# A nanobody against the ribonuclease P protein component from Chlamydiifrater

The target was the ribonuclease P protein component from Chlamydiifrater, possibly one domain of it, and the binder was a nanobody of 113 residues.

Target sequence: MSSFSLPKKFRILKRKQFLYTQRQGTCFRGRQALFYVTLSKKSSARLGITVSKKFGKAVARNSFKRKVREAFRHSRPSLPSCSIVVMPQSSSVMPSVQSLFDDFLNCIPKIKQMNLDSCSRNSTPDL

Starting binder sequence: QVQLQESGGGLVQAGGSLRLSCAASGNIDSSDPMGWYRQAPGKEREFVAAISVRGNTGYADSVKGRFTISRDNAKNTVYLQMNSLKPEDTAVYYCASFSLSYWGQGTQVTVSS

Co-folded model of the target and the binder:
Amino acid sequence: MSSFSLPKKFRILKRKQFLYTQRQGTCFRGRQALFYVTLSKKSSARLGITVSKKFGKAVARNSFKRKVREAFRHSRPSLPSCSIVVMPQSSSVMPSVQSLFDDFLNCIPKIKQMNLDSCSRNSTPDL
Amino acid sequence: QVQLQESGGGLVQAGGSLRLSCAASGNIDSSDPMGWYRQAPGKEREFVAAISVRGNTGYADSVKGRFTISRDNAKNTVYLQMNSLKPEDTAVYYCASFSLSYWGQGTQVTVSS
Repeated sequence: MSSFSLPKKFRILKRKQFLYTQRQGTCFRGRQALFYVTLSKKSSARLGITVSKKFGKAVARNSFKRKVREAFRHSRPSLPSCSIVVMPQSSSVMPSVQSLFDDFLNCIPKIKQMNLDSCSRNSTPDL
Repeated sequence: QVQLQESGGGLVQAGGSLRLSCAASGNIDSSDPMGWYRQAPGKEREFVAAISVRGNTGYADSVKGRFTISRDNAKNTVYLQMNSLKPEDTAVYYCASFSLSYWGQGTQVTVSS
């Protein structure tokens, strides 16, 4: 039920965009998770979650996903337009929603800096 | 048992400033994220600002650069400094605690031109 409360417009739906963000996105290391981010011109931030089997059994993986979605729901109105793929750190224990929320907010100035850097570079022709 | 009390609202001319306070009492976790929301007449309640226990902040686009959220964890109090106020900021402002789903009763901010 709670996993269906995040509307499709706030989820990364296309596999290509998900993989691009995970592989080519800028990585920000939070206290509880890794955040891979690509800039987007869509109307809002969009979420993807990757949890490897190394993290734990299905119950633990689903618990992590549920907590990330809840933290994202609370932080999304503050986030710039971007695609964000979240994955657990290999050394982390099960994070709380509160700690993940803090991680999301900590990303905001970093994502804004990506926007400023991109605008500067995009004013110069690419070879 | 947990109470959130907003204060600091009032009537102010456009361009003016106000500072809202939200004091929490009872058995509230001082590490809980806190936020401000507002509701103008005839509109839905909208997000304004949030702050985490570590002091990371987030803002709605409509208030960025004008409003500043802060907290004093020792006092379980959250503040909203509102500068360069516009008539569009007129609303009842509510304080909220995220993980406990508490809401304050609200404080009226009226910005006249």

Both chains are numbered sequentially as shown, not by an antibody numbering scheme. Every structure and every outcome below was computed, and no binding was measured in an assay.

Trial 1. The substitutions were S52H + T57R, both in CDR2 of the binder. Ser52 packed against the target's Phe101 and Asp102 and hydrogen-bonded to Asp102, while Thr57 only grazed the target's Leu105 and Ile108. The S52H + T57R variant's predicted affinity for the target decreased sharply, and the working design stayed as it was. The variant could not be placed on the target with confidence, so its new contacts are unknown. Both new side chains are much larger than the old ones, and crowding may have been the problem.

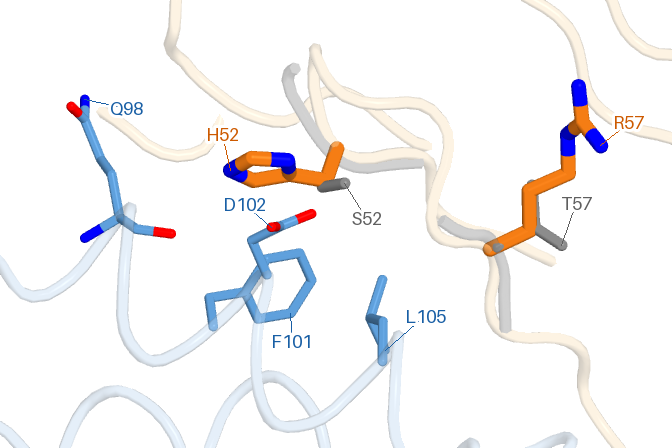
S52H + T57R near the target's Gln98, Phe101, Asp102 and Leu105, laid onto the earlier pose, with the old side chains in gray, the new ones in orange and the target's residues in blue. Dashes in these pictures mark polar contacts in a single prediction; the text counts only contacts that most of the models share.

Trial 2. The substitution was Y59I, at the end of CDR2. Tyr59 sat at the edge of the interface, in slight contact with the target's Pro77 and Ser78. In terms of binding, Y59I was predicted to be a step backward from the working design, which was kept. Ile59 still came near Ser78 but no longer reached Pro77. The loss of contact was small; a possible reason is that isoleucine, being purely hydrophobic, offers nothing polar beside a serine.

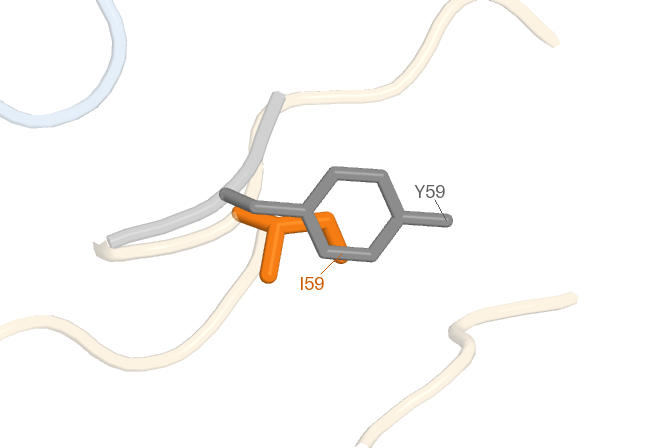
Y59I in CDR2 of the binder, with no target residue close enough to be drawn.

Trial 3. The substitutions were I51N in CDR2 and S99G in CDR3. Ile51 lightly touched the target's Phe101, and Ser99 hydrogen-bonded to the target's Gln98. It seems from the prediction that the I51N + S99G variant would bind the target much less strongly than the working design, which was retained. No reliable placement came out for this variant, so nothing can be said of its contacts. Asn51 put a polar group where a hydrophobic one had faced an aromatic ring, which may have contributed, but the two changes were not tested apart.

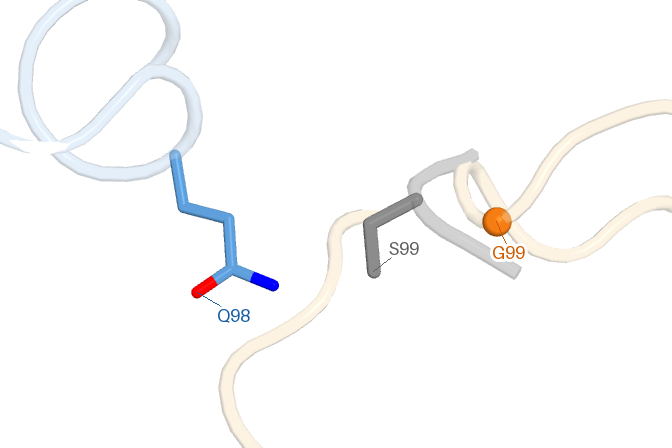
S99G in CDR3, laid onto the earlier pose beside the target's Gln98.

Trial 4. The substitution was R54D, in CDR2. Arg54 packed on the target's Arg31 and Asp102, so it had a like charge on one side and an opposite charge on the other. The R54D variant's predicted affinity for the target decreased sharply, and Arg54 stayed in the working design. The computed pose was too uncertain to read. Because this substitution was made alone, the loss belongs to it. Asp54 would have eased the clash with Arg31 but set two negative charges together at Asp102, and the second effect probably mattered more.

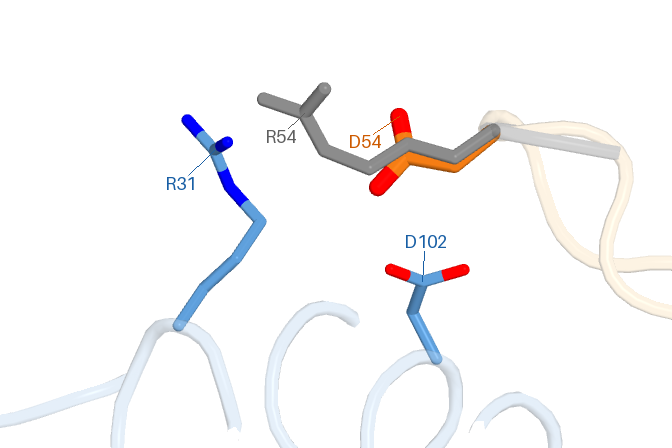
R54D in CDR2, laid onto the earlier pose beside the target's Arg31 and Asp102.

Trial 5. The substitutions were D29N in CDR1 and N56R in CDR2. Asp29 made only slight contact with the target's Gln98. Asn56 did more, with a hydrogen bond to the target's Asp102 and packing on Leu105 and Asn106. In terms of binding, D29N + N56R was predicted to be a large step backward from the working design, which went forward unchanged. Where the variant would sit on the target was unclear. Arginine is much longer than asparagine and may not have fitted in its place, though the pair leaves the share of each change open.

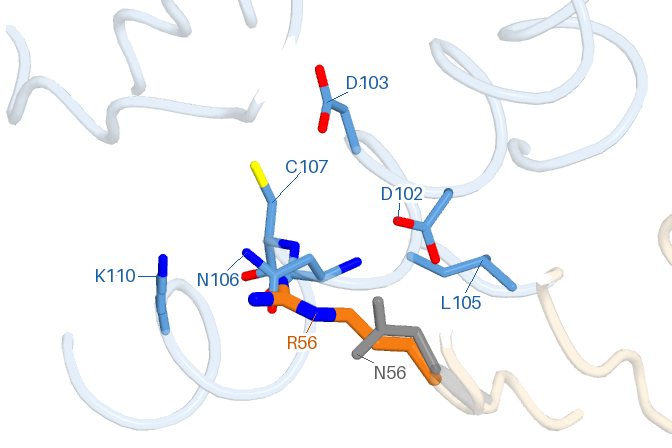
N56R in CDR2, laid onto the earlier pose near the target's Asp102, Leu105 and Asn106.

Trial 6. The substitutions were I51Y + S52A, neighbors in CDR2. Ile51 brushed the target's Phe101, and Ser52 packed on Phe101 and Asp102 while hydrogen-bonding to Asp102. It seems from the prediction that the I51Y + S52A variant would bind the target much less strongly than the working design, and neither change was kept. The variant had no trustworthy pose. Alanine lacks the hydroxyl of serine and cannot replace its side-chain hydrogen bond, a plausible part of the loss.

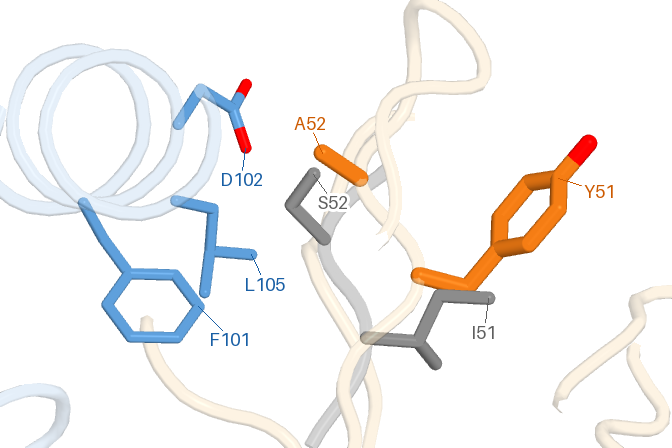
I51Y + S52A in CDR2, near the target's Phe101, Asp102 and Leu105.

Trial 7. The substitutions were Y59D in CDR2 and S99N in CDR3. Tyr59 lightly touched the target's Pro77 and Ser78, and Ser99 hydrogen-bonded to the target's Gln98. The Y59D + S99N variant's predicted affinity for the target increased sharply, and both changes were carried into the working design. The backbone of Asp59 now hydrogen-bonded to Ser78, whereas Asn99 held no steady contact. Elsewhere in the binder, Val53 came to pack on the target's Asp102 and Phe98 on Gln98. These gains may have outweighed the lost Ser99 bond, but the two substitutions cannot be credited separately.

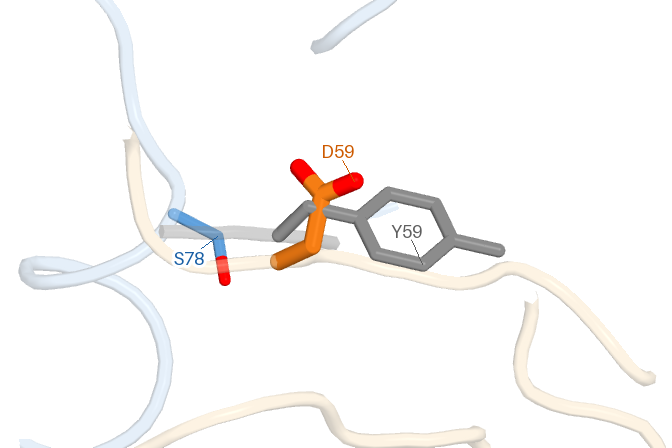
Y59D in CDR2, beside the target's Ser78.

Trial 8. The substitution was A50H, at the start of CDR2. Ala50 packed only on the target's Phe101. In terms of binding, A50H was predicted to be an improvement over the working design, and His50 was carried forward. It packed on the target's Ser75, Ser78, Phe101 and Leu105 and hydrogen-bonded to Ser78, while the backbone bond from Asp59 to Ser78 disappeared. The likely reason is that histidine is larger than alanine and both aromatic and polar, so it can suit a phenylalanine and a serine together.

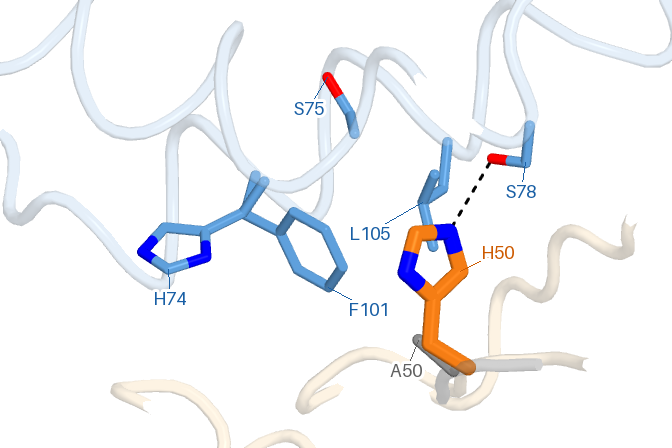
A50H in CDR2, among the target's His74, Ser75, Ser78, Phe101 and Leu105.

Trial 9. The substitutions were N56H in CDR2 and F98L in CDR3. Asn56 hydrogen-bonded to the target's Asp102 and packed on Leu105 and Asn106. Phe98 packed on the target's His74, Val97, Gln98 and Phe101, and its backbone hydrogen-bonded to His74. It seems from the prediction that the N56H + F98L variant would bind the target much less strongly than the working design, which remained in place. Its position on the target was not settled. Leucine is hydrophobic but has no aromatic ring to set against His74 and Phe101, which may be part of the explanation.

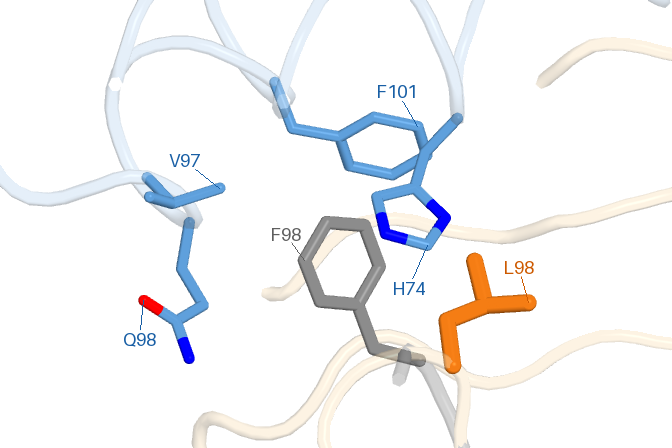
F98L in CDR3, laid onto the earlier pose beside the target's His74, Val97, Gln98 and Phe101.

Trial 10. The substitution was F98R, in CDR3. Phe98 was still the residue packed among the target's His74, Val97, Gln98 and Phe101, with its backbone bonded to His74. The F98R variant's predicted affinity for the target decreased sharply, and Phe98 was retained. The prediction gave no dependable pose. With only one residue changed, the loss can be tied to this position. A charged arginine probably suits the hydrophobic Val97 and Phe101 poorly.

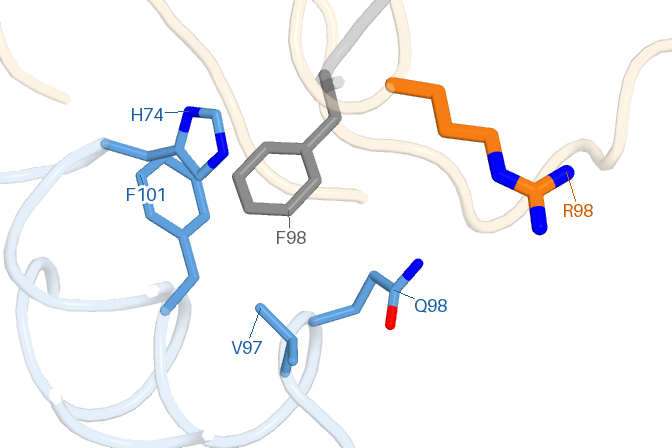
F98R in CDR3, laid onto the earlier pose beside the target's His74, Val97, Gln98 and Phe101.

Trial 11. The substitutions were I28T + D32Y, both in CDR1. Neither Ile28 nor Asp32 held a steady contact with the target in the working design, although Asp32 had hydrogen-bonded to the target's Gln98 in the starting complex. In terms of binding, I28T + D32Y was predicted to be an improvement over the working design, and both changes were carried forward. Thr28 and Tyr32 made no steady contact either, and Val53 lost its packing on the target's Asp102. The contacts therefore do not explain the gain.

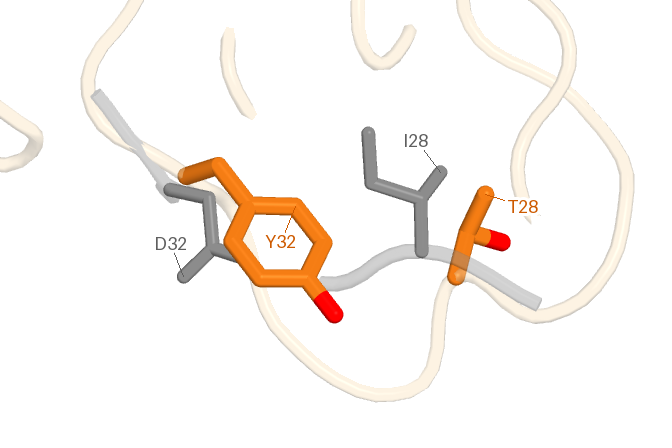
I28T + D32Y in CDR1 of the binder, with no target residue close enough to be drawn.

Trial 12. The substitutions were S52T + G58R, in CDR2. Ser52 packed on the target's Phe101 and Asp102 and hydrogen-bonded to Asp102. Gly58 passed close to the target's Ser78, Leu105 and Ile108 with little real contact. It seems from the prediction that the S52T + G58R variant would bind the target much less strongly than the working design, which was left unchanged. Its contacts could not be read with any confidence. A long, charged arginine in place of glycine, near Leu105 and Ile108, may have been hard to accommodate.

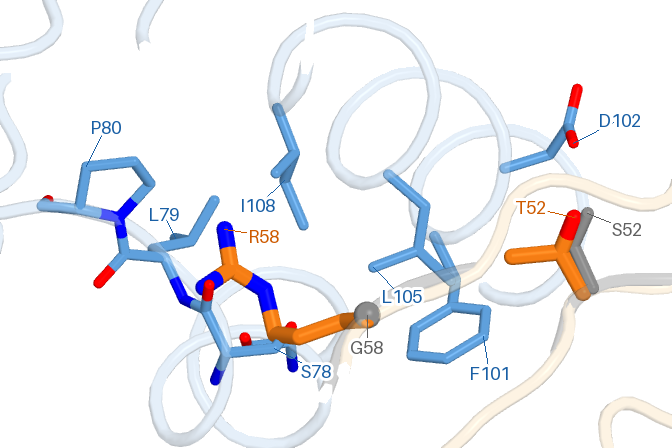
S52T + G58R in CDR2, laid onto the earlier pose near the target's Ser78, Phe101, Asp102, Leu105 and Ile108.

Trial 13. The substitutions were P33H in CDR1 and R54W in CDR2. Pro33 packed on the target's Gln98 and Phe101. Arg54 packed on the target's Arg31 and Asp102 and, in this working design, formed a salt bridge with Asp102. The P33H + R54W variant's predicted affinity for the target decreased, and the working design was kept. His33 retained the packing and added a side-chain hydrogen bond to the backbone of Gln98. Trp54 packed only on Asp102, and Ser52 lost its packing on Phe101. Tryptophan carries no charge, so the missing salt bridge is a likely cause.

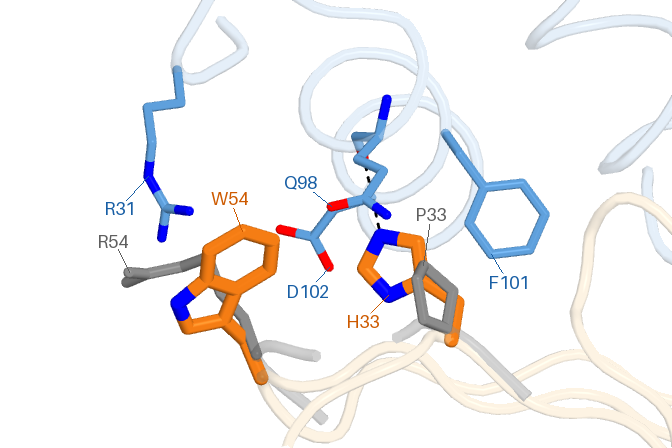
P33H + R54W, near the target's Arg31, Gln98, Phe101 and Asp102.

Trial 14. The substitutions were N56T + D59M, in CDR2. Asn56 hydrogen-bonded to the target's Asp102 and packed on Leu105 and Asn106, while Asp59 lay loosely against Pro77, Ser78 and Lys112. In terms of binding, N56T + D59M was predicted to be a large step backward from the working design, and both original residues stayed. Thr56 kept all of Asn56's contacts, and Met59 kept only a slight touch on Ser78. Methionine has no negative charge to offer Lys112, which may have counted, though so small a change in contacts hardly accounts for so large a loss.

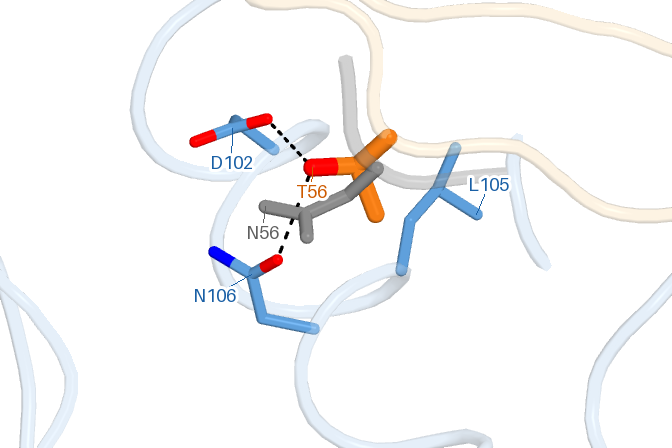
N56T in CDR2, beside the target's Asp102, Leu105 and Asn106.

Trial 15. The substitutions were P33F in CDR1 and T57L in CDR2. Pro33 packed on the target's Gln98 and Phe101, and Thr57 skimmed Leu105 and Ile108. It seems from the prediction that the P33F + T57L variant would bind the target much less strongly than the working design, which was not altered. Phe33 and Leu57 met the same target residues as before, in much the same way. The contacts give no reason for the loss.

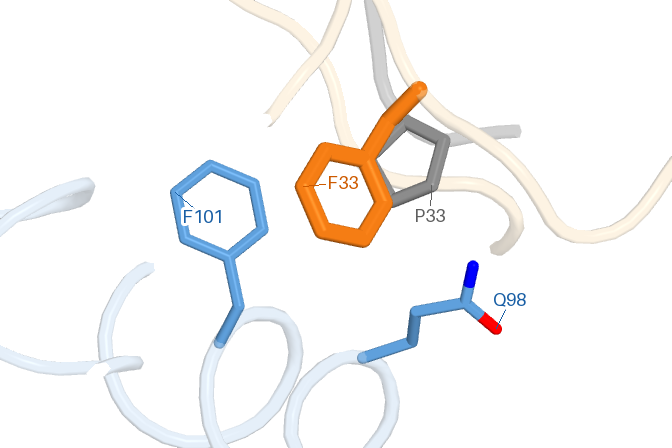
P33F in CDR1, beside the target's Gln98 and Phe101.

Trial 16. The substitutions were H50I + S52N, in CDR2. His50 packed on the target's Ser75, Ser78, Phe101 and Leu105 and hydrogen-bonded to Ser78. Ser52 packed on Phe101 and Asp102, with a hydrogen bond to Asp102. The H50I + S52N variant's predicted affinity for the target decreased sharply, and His50 and Ser52 were both kept. No firm pose was obtained. Isoleucine cannot make the side-chain hydrogen bond that histidine made to Ser78, a probable part of the loss.

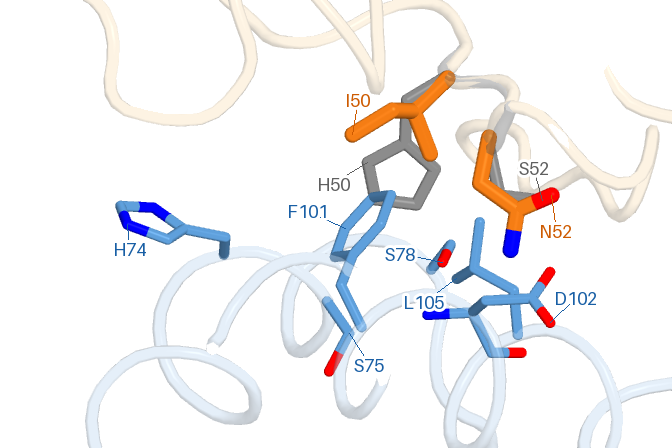
H50I + S52N in CDR2, laid onto the earlier pose near the target's Ser75, Ser78, Phe101, Asp102 and Leu105.

Trial 17. The substitutions were S52D in CDR2 and F98P in CDR3. Ser52 packed on the target's Phe101 and Asp102 and hydrogen-bonded to Asp102. Phe98 packed on His74, Val97, Gln98 and Phe101, with its backbone bonded to His74. In terms of binding, S52D + F98P was predicted to be a large step backward from the working design, which stood. The variant's placement was too doubtful to interpret. Asp52 would have brought a second negative charge up to Asp102, and repulsion may have contributed.

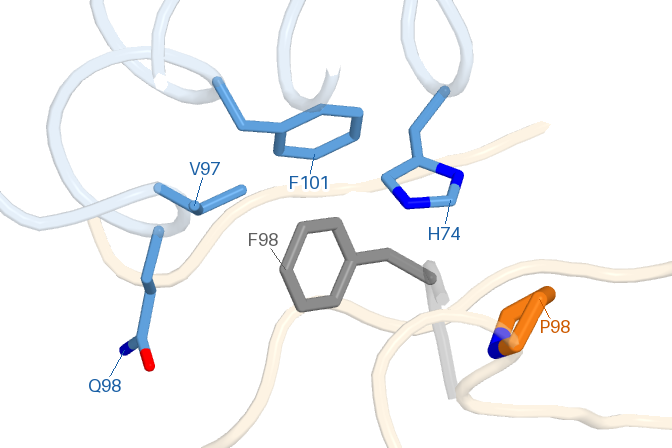
F98P in CDR3, laid onto the earlier pose beside the target's His74, Val97, Gln98 and Phe101.

The best design overall was the one reached in trial 11. It carried I28T, D32Y, A50H, Y59D and S99N, and its predicted affinity was far above that of the starting binder.

Final binder sequence: QVQLQESGGGLVQAGGSLRLSCAASGNTDSSYPMGWYRQAPGKEREFVAHISVRGNTGDADSVKGRFTISRDNAKNTVYLQMNSLKPEDTAVYYCASFNLSYWGQGTQVTVSS

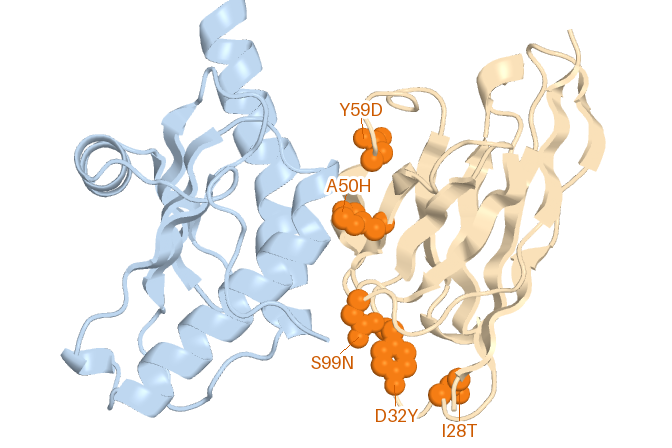
The whole final complex, with the target in pale blue, the binder in pale orange and the side chains that differ from the start as orange spheres.

Taken together, the predictions favor a binder that meets the target's Phe101 and Asp102 with two kinds of chemistry. Around Phe101 they favor an aromatic residue at position 98 of the binder. Arginine there, tested alone, was predicted to be much worse, and leucine and proline also failed, though each came with a second change. At position 50 they favor histidine, which gained over alanine when tested alone. Isoleucine fared badly there, again in a pair.

Around Asp102 the predictions favor a positive charge at position 54. Aspartate alone brought a large predicted loss, and tryptophan, paired with P33H, a smaller one. A small serine suits position 52, where histidine, alanine, threonine, asparagine and aspartate all sat in failed pairs. Asparagine suits position 56, where arginine, histidine and threonine did too. Because none of these was tried alone, the advice to leave positions 52 and 56 as they are is reasonable but not proven, and threonine at 56 even kept the same contacts.

At the edge near Ser78 and Lys112, position 59 seems to prefer aspartate to a purely hydrophobic side chain. Isoleucine alone was predicted to be worse than the original tyrosine, while aspartate arrived together with S99N, so its own share is unknown. Proline at 33 and isoleucine at 51 are also best left alone on this evidence, which again comes only from pairs. So does the case against arginine at 57 or 58, near Leu105 and Ile108.

The main things to avoid are negative charge facing Asp102, loss of the aromatic ring at 98, and bulky additions in the middle of CDR2. The gain from the CDR1 changes at 28 and 32 is a reminder that a predicted improvement need not show up in the contacts. Phe47, which packs on Pro77 and Ser78, and Lys64, which sits near the like-charged Lys112, were never varied, so the predictions offer no advice on changing them.